# Fitting a nanobody to a helix and a strand

How does one protein grip a surface that mixes oily side chains, charges and exposed backbone? Covering the oily parts releases water, but burying a polar group is costly unless it finds a new partner. That is the problem posed by a helix and a neighboring strand on our target, an endonuclease/exonuclease/phosphatase domain-containing protein from the PACMAD clade of grasses. Every structure and outcome here is computed, and none comes from a binding experiment.

Target sequence, possibly a single domain: MNLSSILVWNARGLNNKARRDCVRETILSSRADIICLQETKVSDLFPHLLLSVCGSEFDKFLTLPADGTRGGILIDWKGVVCQAISSRVDNYSVSVQFAGHDGMNWWFTGVYGPQEDELKI

Starting nanobody: QVQLQESGGGLVQAGGSLRLSCAGSGRINSNFAMAWFRQAPGKEREFVSSILWKSGSTVYRDSVKGRFTIARDNAANAVYLQMNSLKPEDTAVYYCAAASLELGRKYWGQGTQVTVSS

Structure prediction before any mutation:
Amino acid sequence: MNLSSILVWNARGLNNKARRDCVRETILSSRADIICLQETKVSDLFPHLLLSVCGSEFDKFLTLPADGTRGGILIDWKGVVCQAISSRVDNYSVSVQFAGHDGMNWWFTGVYGPQEDELKI
Amino acid sequence: QVQLQESGGGLVQAGGSLRLSCAGSGRINSNFAMAWFRQAPGKEREFVSSILWKSGSTVYRDSVKGRFTIARDNAANAVYLQMNSLKPEDTAVYYCAAASLELGRKYWGQGTQVTVSS
């Protein structure tokens, strides 16, 4: 029985290179098929990070970019393993409907994560 | 559909220079980002540099900053990586990559070998 594995990470402050490297290393080691990054906070750098944060097998994505220093959302997945059949982007969420391995379709939704006090934004 | 082809790899002595090229075969638009990655034998593929197609904004891996320069050429529909002061640890297969925000897709080239001998 093949099950999709999902990694969800609050990747606060990807403007910092050490954090970008840490997130990338975590994604590589996780062997996940679907990645959801929340709180990316890199609106100007977001396309660069999209190419640098996940591995080459992650060739499909849907995103709600960060607005200023607040909460970006990225859903990134391996297209050869996961079949996306529908998607939705709202003001505060990004959703992808995937075909199920058992024939039942399911939705994955990334939402803005809660603001952390230590970010002061 | 965007297709990417790398060229310019080869053998060079430490301290030397190479210029890699990545040509795209699809339409490039304002929400494209392009990047170079590299993979040494037995290691994970790692980010080297990236550029936003429209603004020209760049990002570099710390270990190559000041030595490598990424640049775009709109007329040639291409991205370049100028690699100076090469070191043996720069030896790897170099891959070009692109992302289209509009299409929600990423693209990868086949790779070009760079070998830096001491």

Numbering is sequential along each chain, with no antibody scheme, and mutations are always in the nanobody. Initially, its CDR2 loop meets target Pro47 and His48 on the helix, while CDR3 follows the target strand from Asp59 to Phe61. This design is the first running best.

## Mutant 1

Problem: What happens when CDR3 takes A99V, S100N, G104F and K106M?

Solution: The modelled interface deteriorates. The pose shifts, and Phe104 trades glycine's backbone hydrogen bond with target Phe61 for packing. Met106 loses lysine's hydrogen bonds and its salt bridge to target Asp76. The added hydrophobic bulk apparently cannot repay those losses.

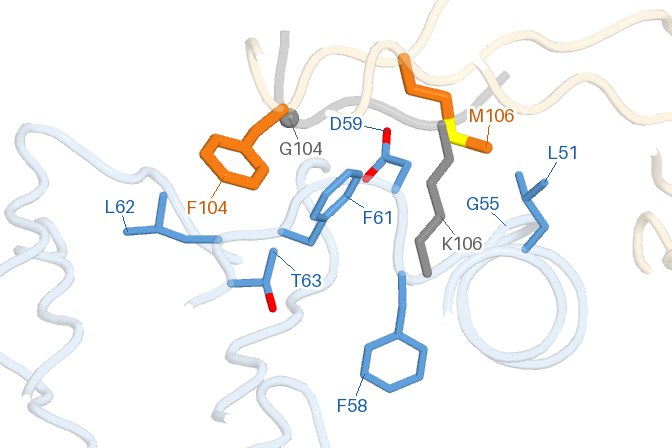
K106M and G104F near target Asp59 and Phe61, with old side chains gray, new ones orange and target residues blue. Only one of the repeated predictions is pictured each time, with dashes for its possible hydrogen bonds; the discussion ignores those that don't recur across predictions.

## Mutant 2

Problem: How do two new rings, L52H and K106F, fare?

Solution: They are computed to be strongly unfavorable, leaving no reliable pose. Leu52 had rested on target Pro47 and His48, and Lys106 had bonded to the target backbone. Either change could be responsible.

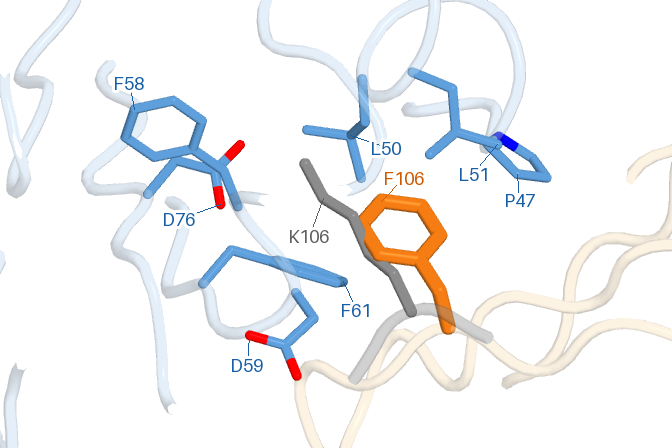
K106F beside target Leu50, Asp59 and Asp76.

## Mutant 3

Problem: What do L101F and R105Q do in CDR3?

Solution: The modelled interface improves, making this the running best. Leu101 touched only target Phe61, whereas Phe101 also reaches target Phe46, Leu50 and Thr63. Gln105 keeps arginine's packing against target Lys60 and adds hydrogen bonds to it and Asp59. Broader hydrophobic contact and one less positive charge beside a lysine may both help.

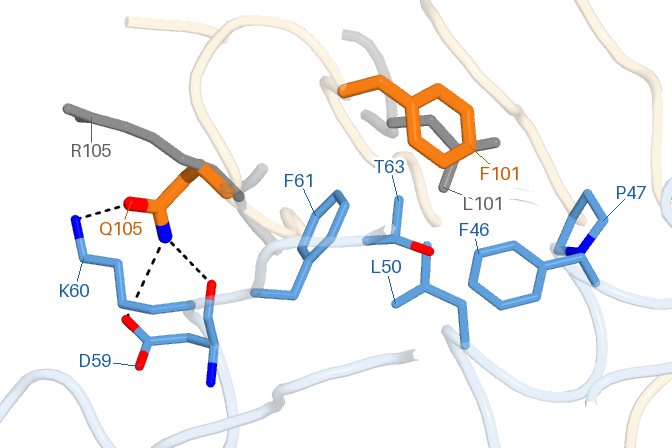
L101F and R105Q among target Phe46, Asp59, Lys60 and Phe61.

## Mutant 4

Problem: What follows from combining L52Q, V59I, G104S and K106H?

Solution: The modelled interface deteriorates sharply, and the nanobody cannot be placed with confidence. All four original residues touched the target, with Gly104 and Lys106 bonding to its strand, so no single cause stands out.

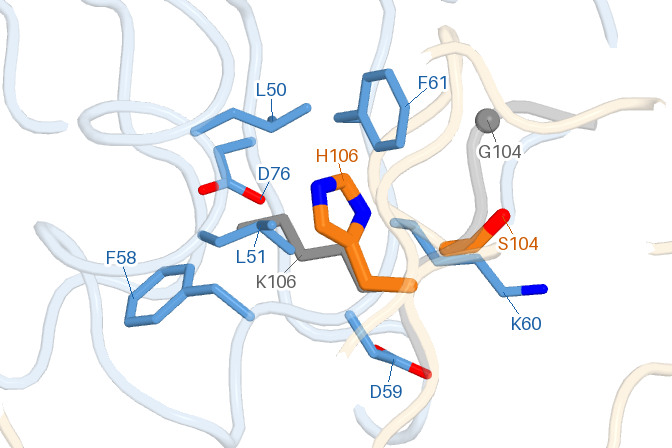
K106H and G104S, overlaid on the earlier pose, near target Asp59 and Phe61.

## Mutant 5

Problem: Does CDR3 suit the larger polar side chains of S100R and G104N?

Solution: This pair is computed to be very unfavorable, and its pose is uncertain. Ser100 only grazed target Phe61, while Gly104 paired with its backbone. Larger residues may disturb the loop's shape.

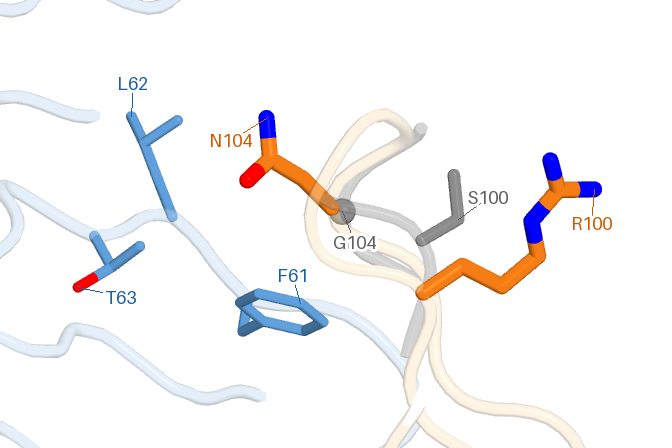
G104N and S100R by target Phe61, Leu62 and Thr63.

## Mutant 6

Problem: Where do A33S, S57V, A98E and F101H lead?

Solution: The modelled interface deteriorates. His101 retains target Phe46 and Phe61 but loses Leu50 and Thr63, while contacts at the other mutated positions stay the same. A more polar ring probably suits this oily patch less well.

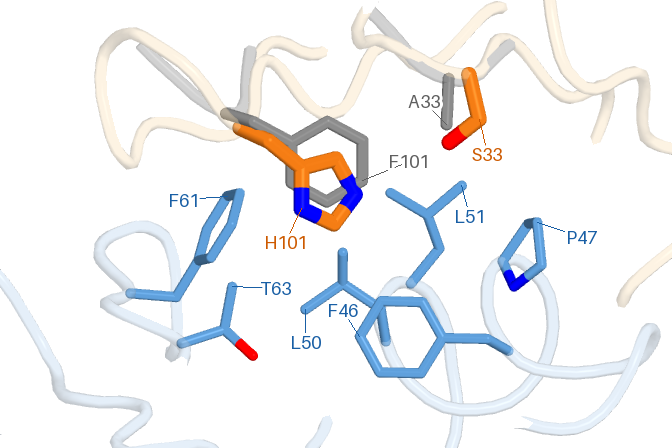
F101H and A33S with target Phe46, Pro47, Leu50 and Phe61.

## Mutant 7

Problem: What is the effect of S50F, A98W, S100D and G104I?

Solution: The set is computed to be highly unfavorable, with no dependable pose. Of the residues replaced, only Gly104 made a firm contact, its backbone bond to target Phe61. That makes G104I a suspect, though an unproven one.

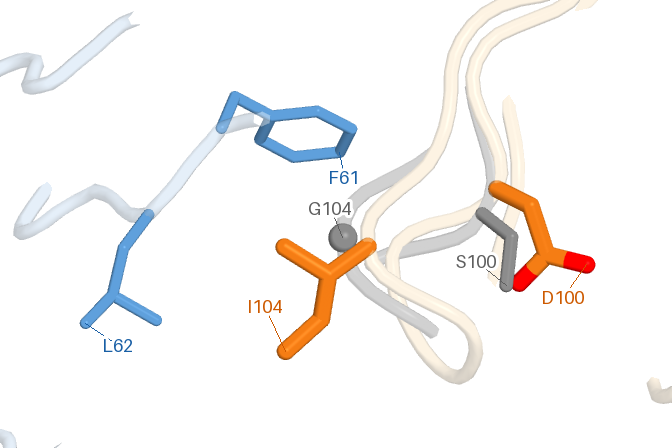
G104I and S100D near target Phe61 and Leu62.

## Mutant 8

Problem: How does the running best respond to F101M and K106L?

Solution: The modelled interface improves, and both mutations are carried forward. Met101 lies against target Pro47, Leu50 and Phe61. Leu106 gives up the salt bridge to target Asp76 and several other contacts but keeps the backbone bond to Asp59. The pose shifts, bringing nanobody Ala35 and Phe47 onto target Leu51, which may offset those losses.

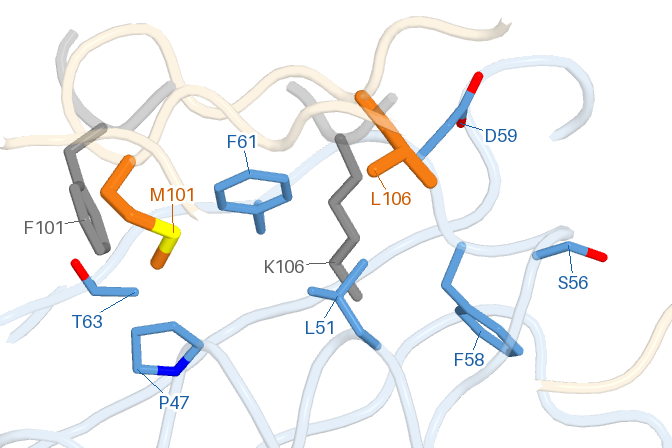
K106L and F101M beside target Pro47, Asp59 and Phe61.

## Mutant 9

Problem: What comes of S50P, L52R, S100D and G104D?

Solution: The modelled interface deteriorates severely, and no trustworthy pose emerges. Proline removes the Ser50 hydroxyl, the likely source of a hydrogen bond to target His48. The new charges may also be costly near target Pro47 and Phe61.

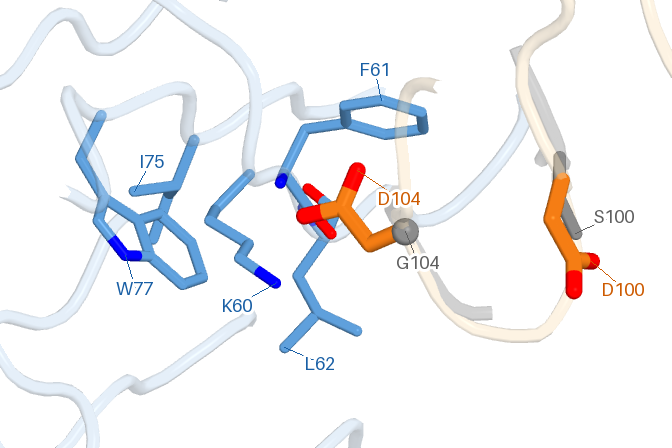
G104D and S100D, overlaid on the earlier pose, near target Lys60, Phe61 and Leu62.

## Mutant 10

Problem: A99L adds bulk while S100G removes it. What is the balance?

Solution: It is computed to be unfavorable. Ala99 touched only target Phe61, and Leu99 adds target Pro47, Leu50 and Leu51, so the contacts do not explain the result. Gly100 might make the loop too flexible.

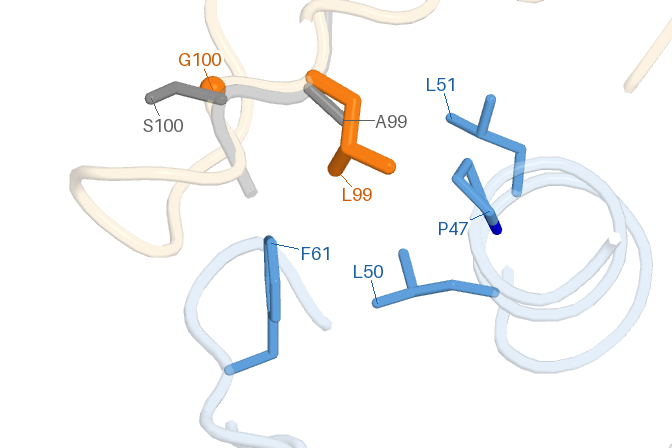
A99L and S100G with target Pro47, Leu50, Leu51 and Phe61.

## Mutant 11

Problem: What changes with T58H and G104L?

Solution: The modelled interface deteriorates greatly. His58, like threonine before it, only brushes target His48. Leu104 leans on target Phe61 but loses glycine's backbone hydrogen bond, making it the likelier cause.

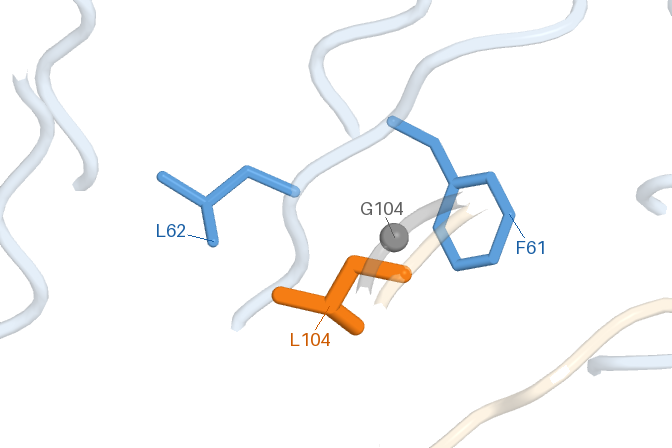
G104L next to target Phe61 and Leu62.

## Mutant 12

Problem: How do S100V and G104Y compare with the running best?

Solution: They are computed to be much less favorable. Tyr104 keeps the backbone bond to target Phe61 and adds contact with Leu62, while Val100 remains peripheral. No lost contact explains this, but the loop may need a backbone shape that glycine adopts most easily.

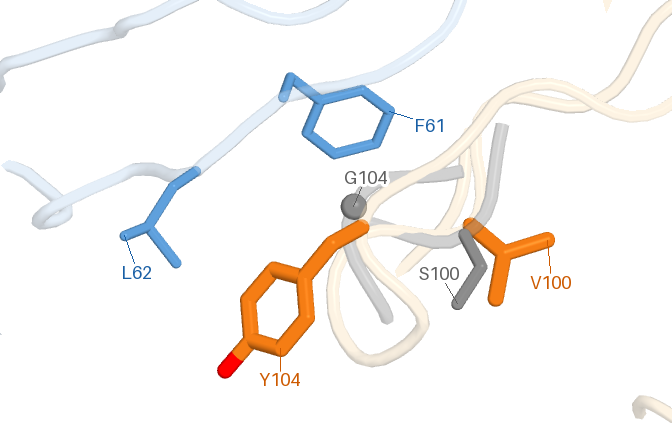
G104Y and S100V beside target Phe61 and Leu62.

## Mutant 13

Problem: What do S50I, M101L, G104E and L106F do together?

Solution: The modelled interface deteriorates steeply, leaving the pose unresolved. The replaced residues had supplied hydrogen bonds to target His48, Asp59 and Phe61, plus hydrophobic packing. Their separate effects cannot be untangled.

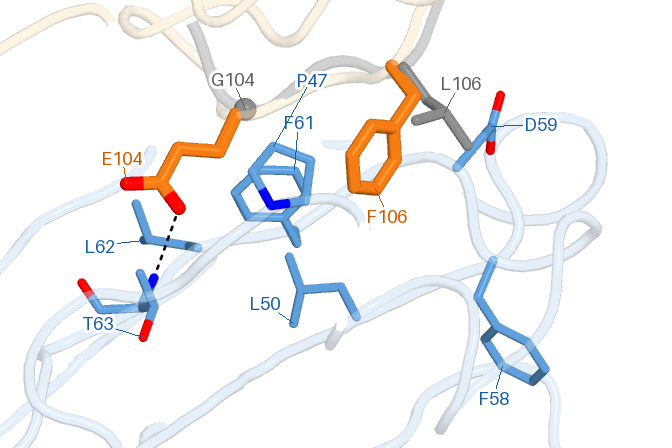
L106F and G104E near target Phe58, Asp59 and Phe61.

## Mutant 14

Problem: How does the helix-facing side take A33S and L52Y?

Solution: The combination is computed to be strongly unfavorable. Ser33 gains contact with target Pro47, but Tyr52 exchanges target Pro47 and His48 for Phe46. The pose shifts and nanobody Ala35 and Phe47 leave target Leu51, plausibly a costly loss of hydrophobic cover.

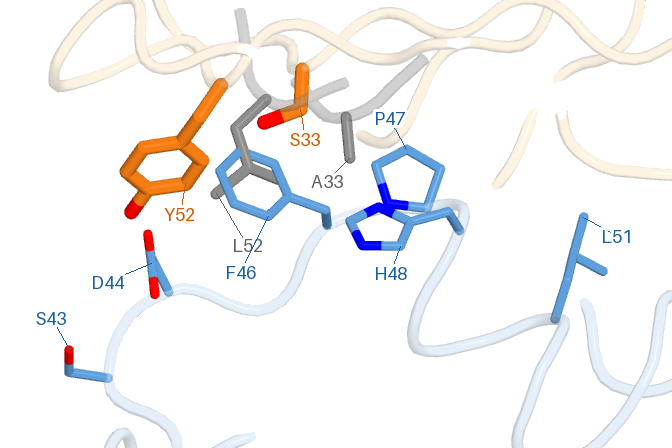
L52Y and A33S among target Asp44, Phe46, Pro47 and His48.

## Mutant 15

Problem: What results from S100T and M101D?

Solution: The modelled interface deteriorates drastically, with no credible pose. Met101 had nestled against target Pro47, Leu50 and Phe61. Aspartate's charge would find no partner among them, which probably matters more than the modest change at position 100.

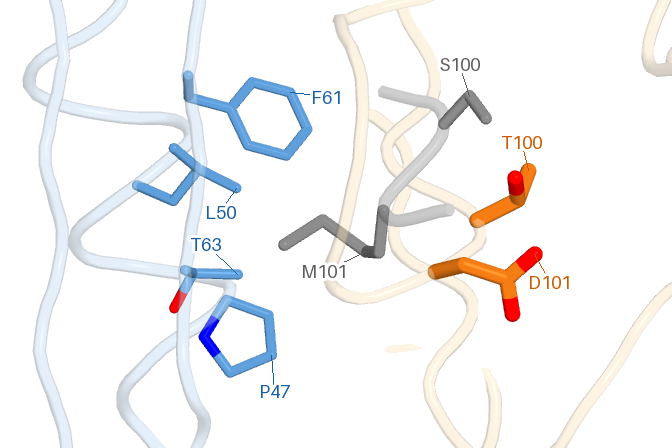
M101D and S100T by target Pro47, Leu50 and Phe61.

## Mutant 16

Problem: What if A99L and S100G return alongside S50F and L103E?

Solution: The modelled interface improves, and all four enter the running best. Phe50 trades serine's hydrogen bond to target His48 for packing across Pro47, His48 and Leu51. Leu99 again spans helix and strand, while Glu103 makes no lasting contact. Since A99L and S100G alone are unfavorable, S50F, L103E or both tip the balance, and the contacts suggest Phe50.

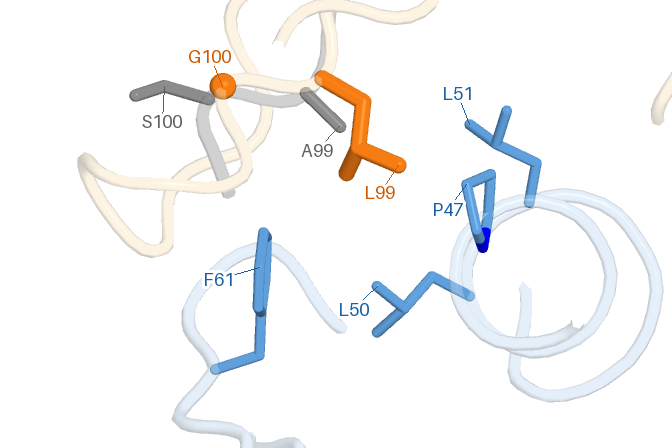
A99L and S100G facing target Pro47, Leu50, Leu51 and Phe61.

## Mutant 17

Problem: How do two small side chains, from F50A and G104S, perform?

Solution: They are computed to be very unfavorable. Ala50 loses the ring's packing and merely skims target Leu51. Ser104 still bonds to the backbone of target Phe61, but nanobody Leu106 loses its backbone bond to target Asp59. Both halves of the site appear to suffer.

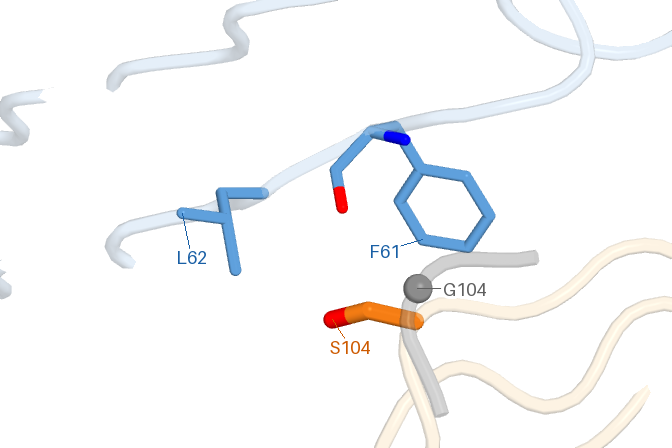
G104S alongside target Phe61 and Leu62.

## Mutant 18

Problem: What happens when CDR2 takes F50S and L52E?

Solution: The modelled interface deteriorates. Nanobody Ser50 and Ser57 regain hydrogen bonds to target His48, but the ring's packing disappears, and Glu52 scarcely reaches target Pro47, where leucine had rested. Here, polar contacts seem not to replace hydrophobic cover.

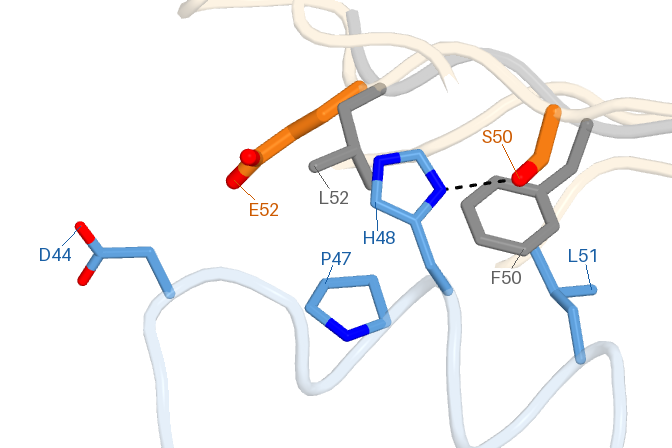
F50S and L52E near target Asp44, Pro47, His48 and Leu51.

## What this target wants

The overall best is mutant 16, carrying S50F, A99L, S100G, L101M, L103E, R105Q and K106L relative to the start. Its modelled interface is greatly improved and confidently predicted.

Final nanobody: QVQLQESGGGLVQAGGSLRLSCAGSGRINSNFAMAWFRQAPGKEREFVSFILWKSGSTVYRDSVKGRFTIARDNAANAVYLQMNSLKPEDTAVYYCAALGMEEGQLYWGQGTQVTVSS

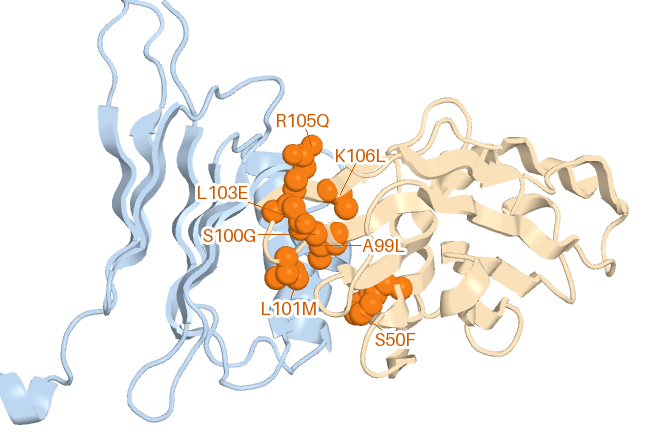
The whole final complex, with the target pale blue, the nanobody pale orange and side chains that differ from the start as orange spheres.

The predictions favor hydrophobic cover over target Phe46, Pro47, Leu50, Leu51 and Phe61. The nanobody supplies it through aromatic Phe50 and aliphatic Leu52, Leu99 and Met101, with Ala35, Phe37 and Phe47 gathered around target Leu51.

Along the strand, they favor backbone pairing, from nanobody Gly104 to target Phe61 and from nanobody Leu106 to target Asp59. Position 106 need not be charged, although mutants with a ring there fare very poorly. Neutral, polar Gln105 bonds to target Lys60, and elsewhere nanobody Asp62 forms a salt bridge with target Lys17.

The predictions disfavor polar or charged residues at nanobody position 101, replacements for Leu52 and, most consistently, replacements for Gly104. These mutations always come with others, so each preference is an inference, but the pattern favors covering the oily patch while keeping glycine against the strand.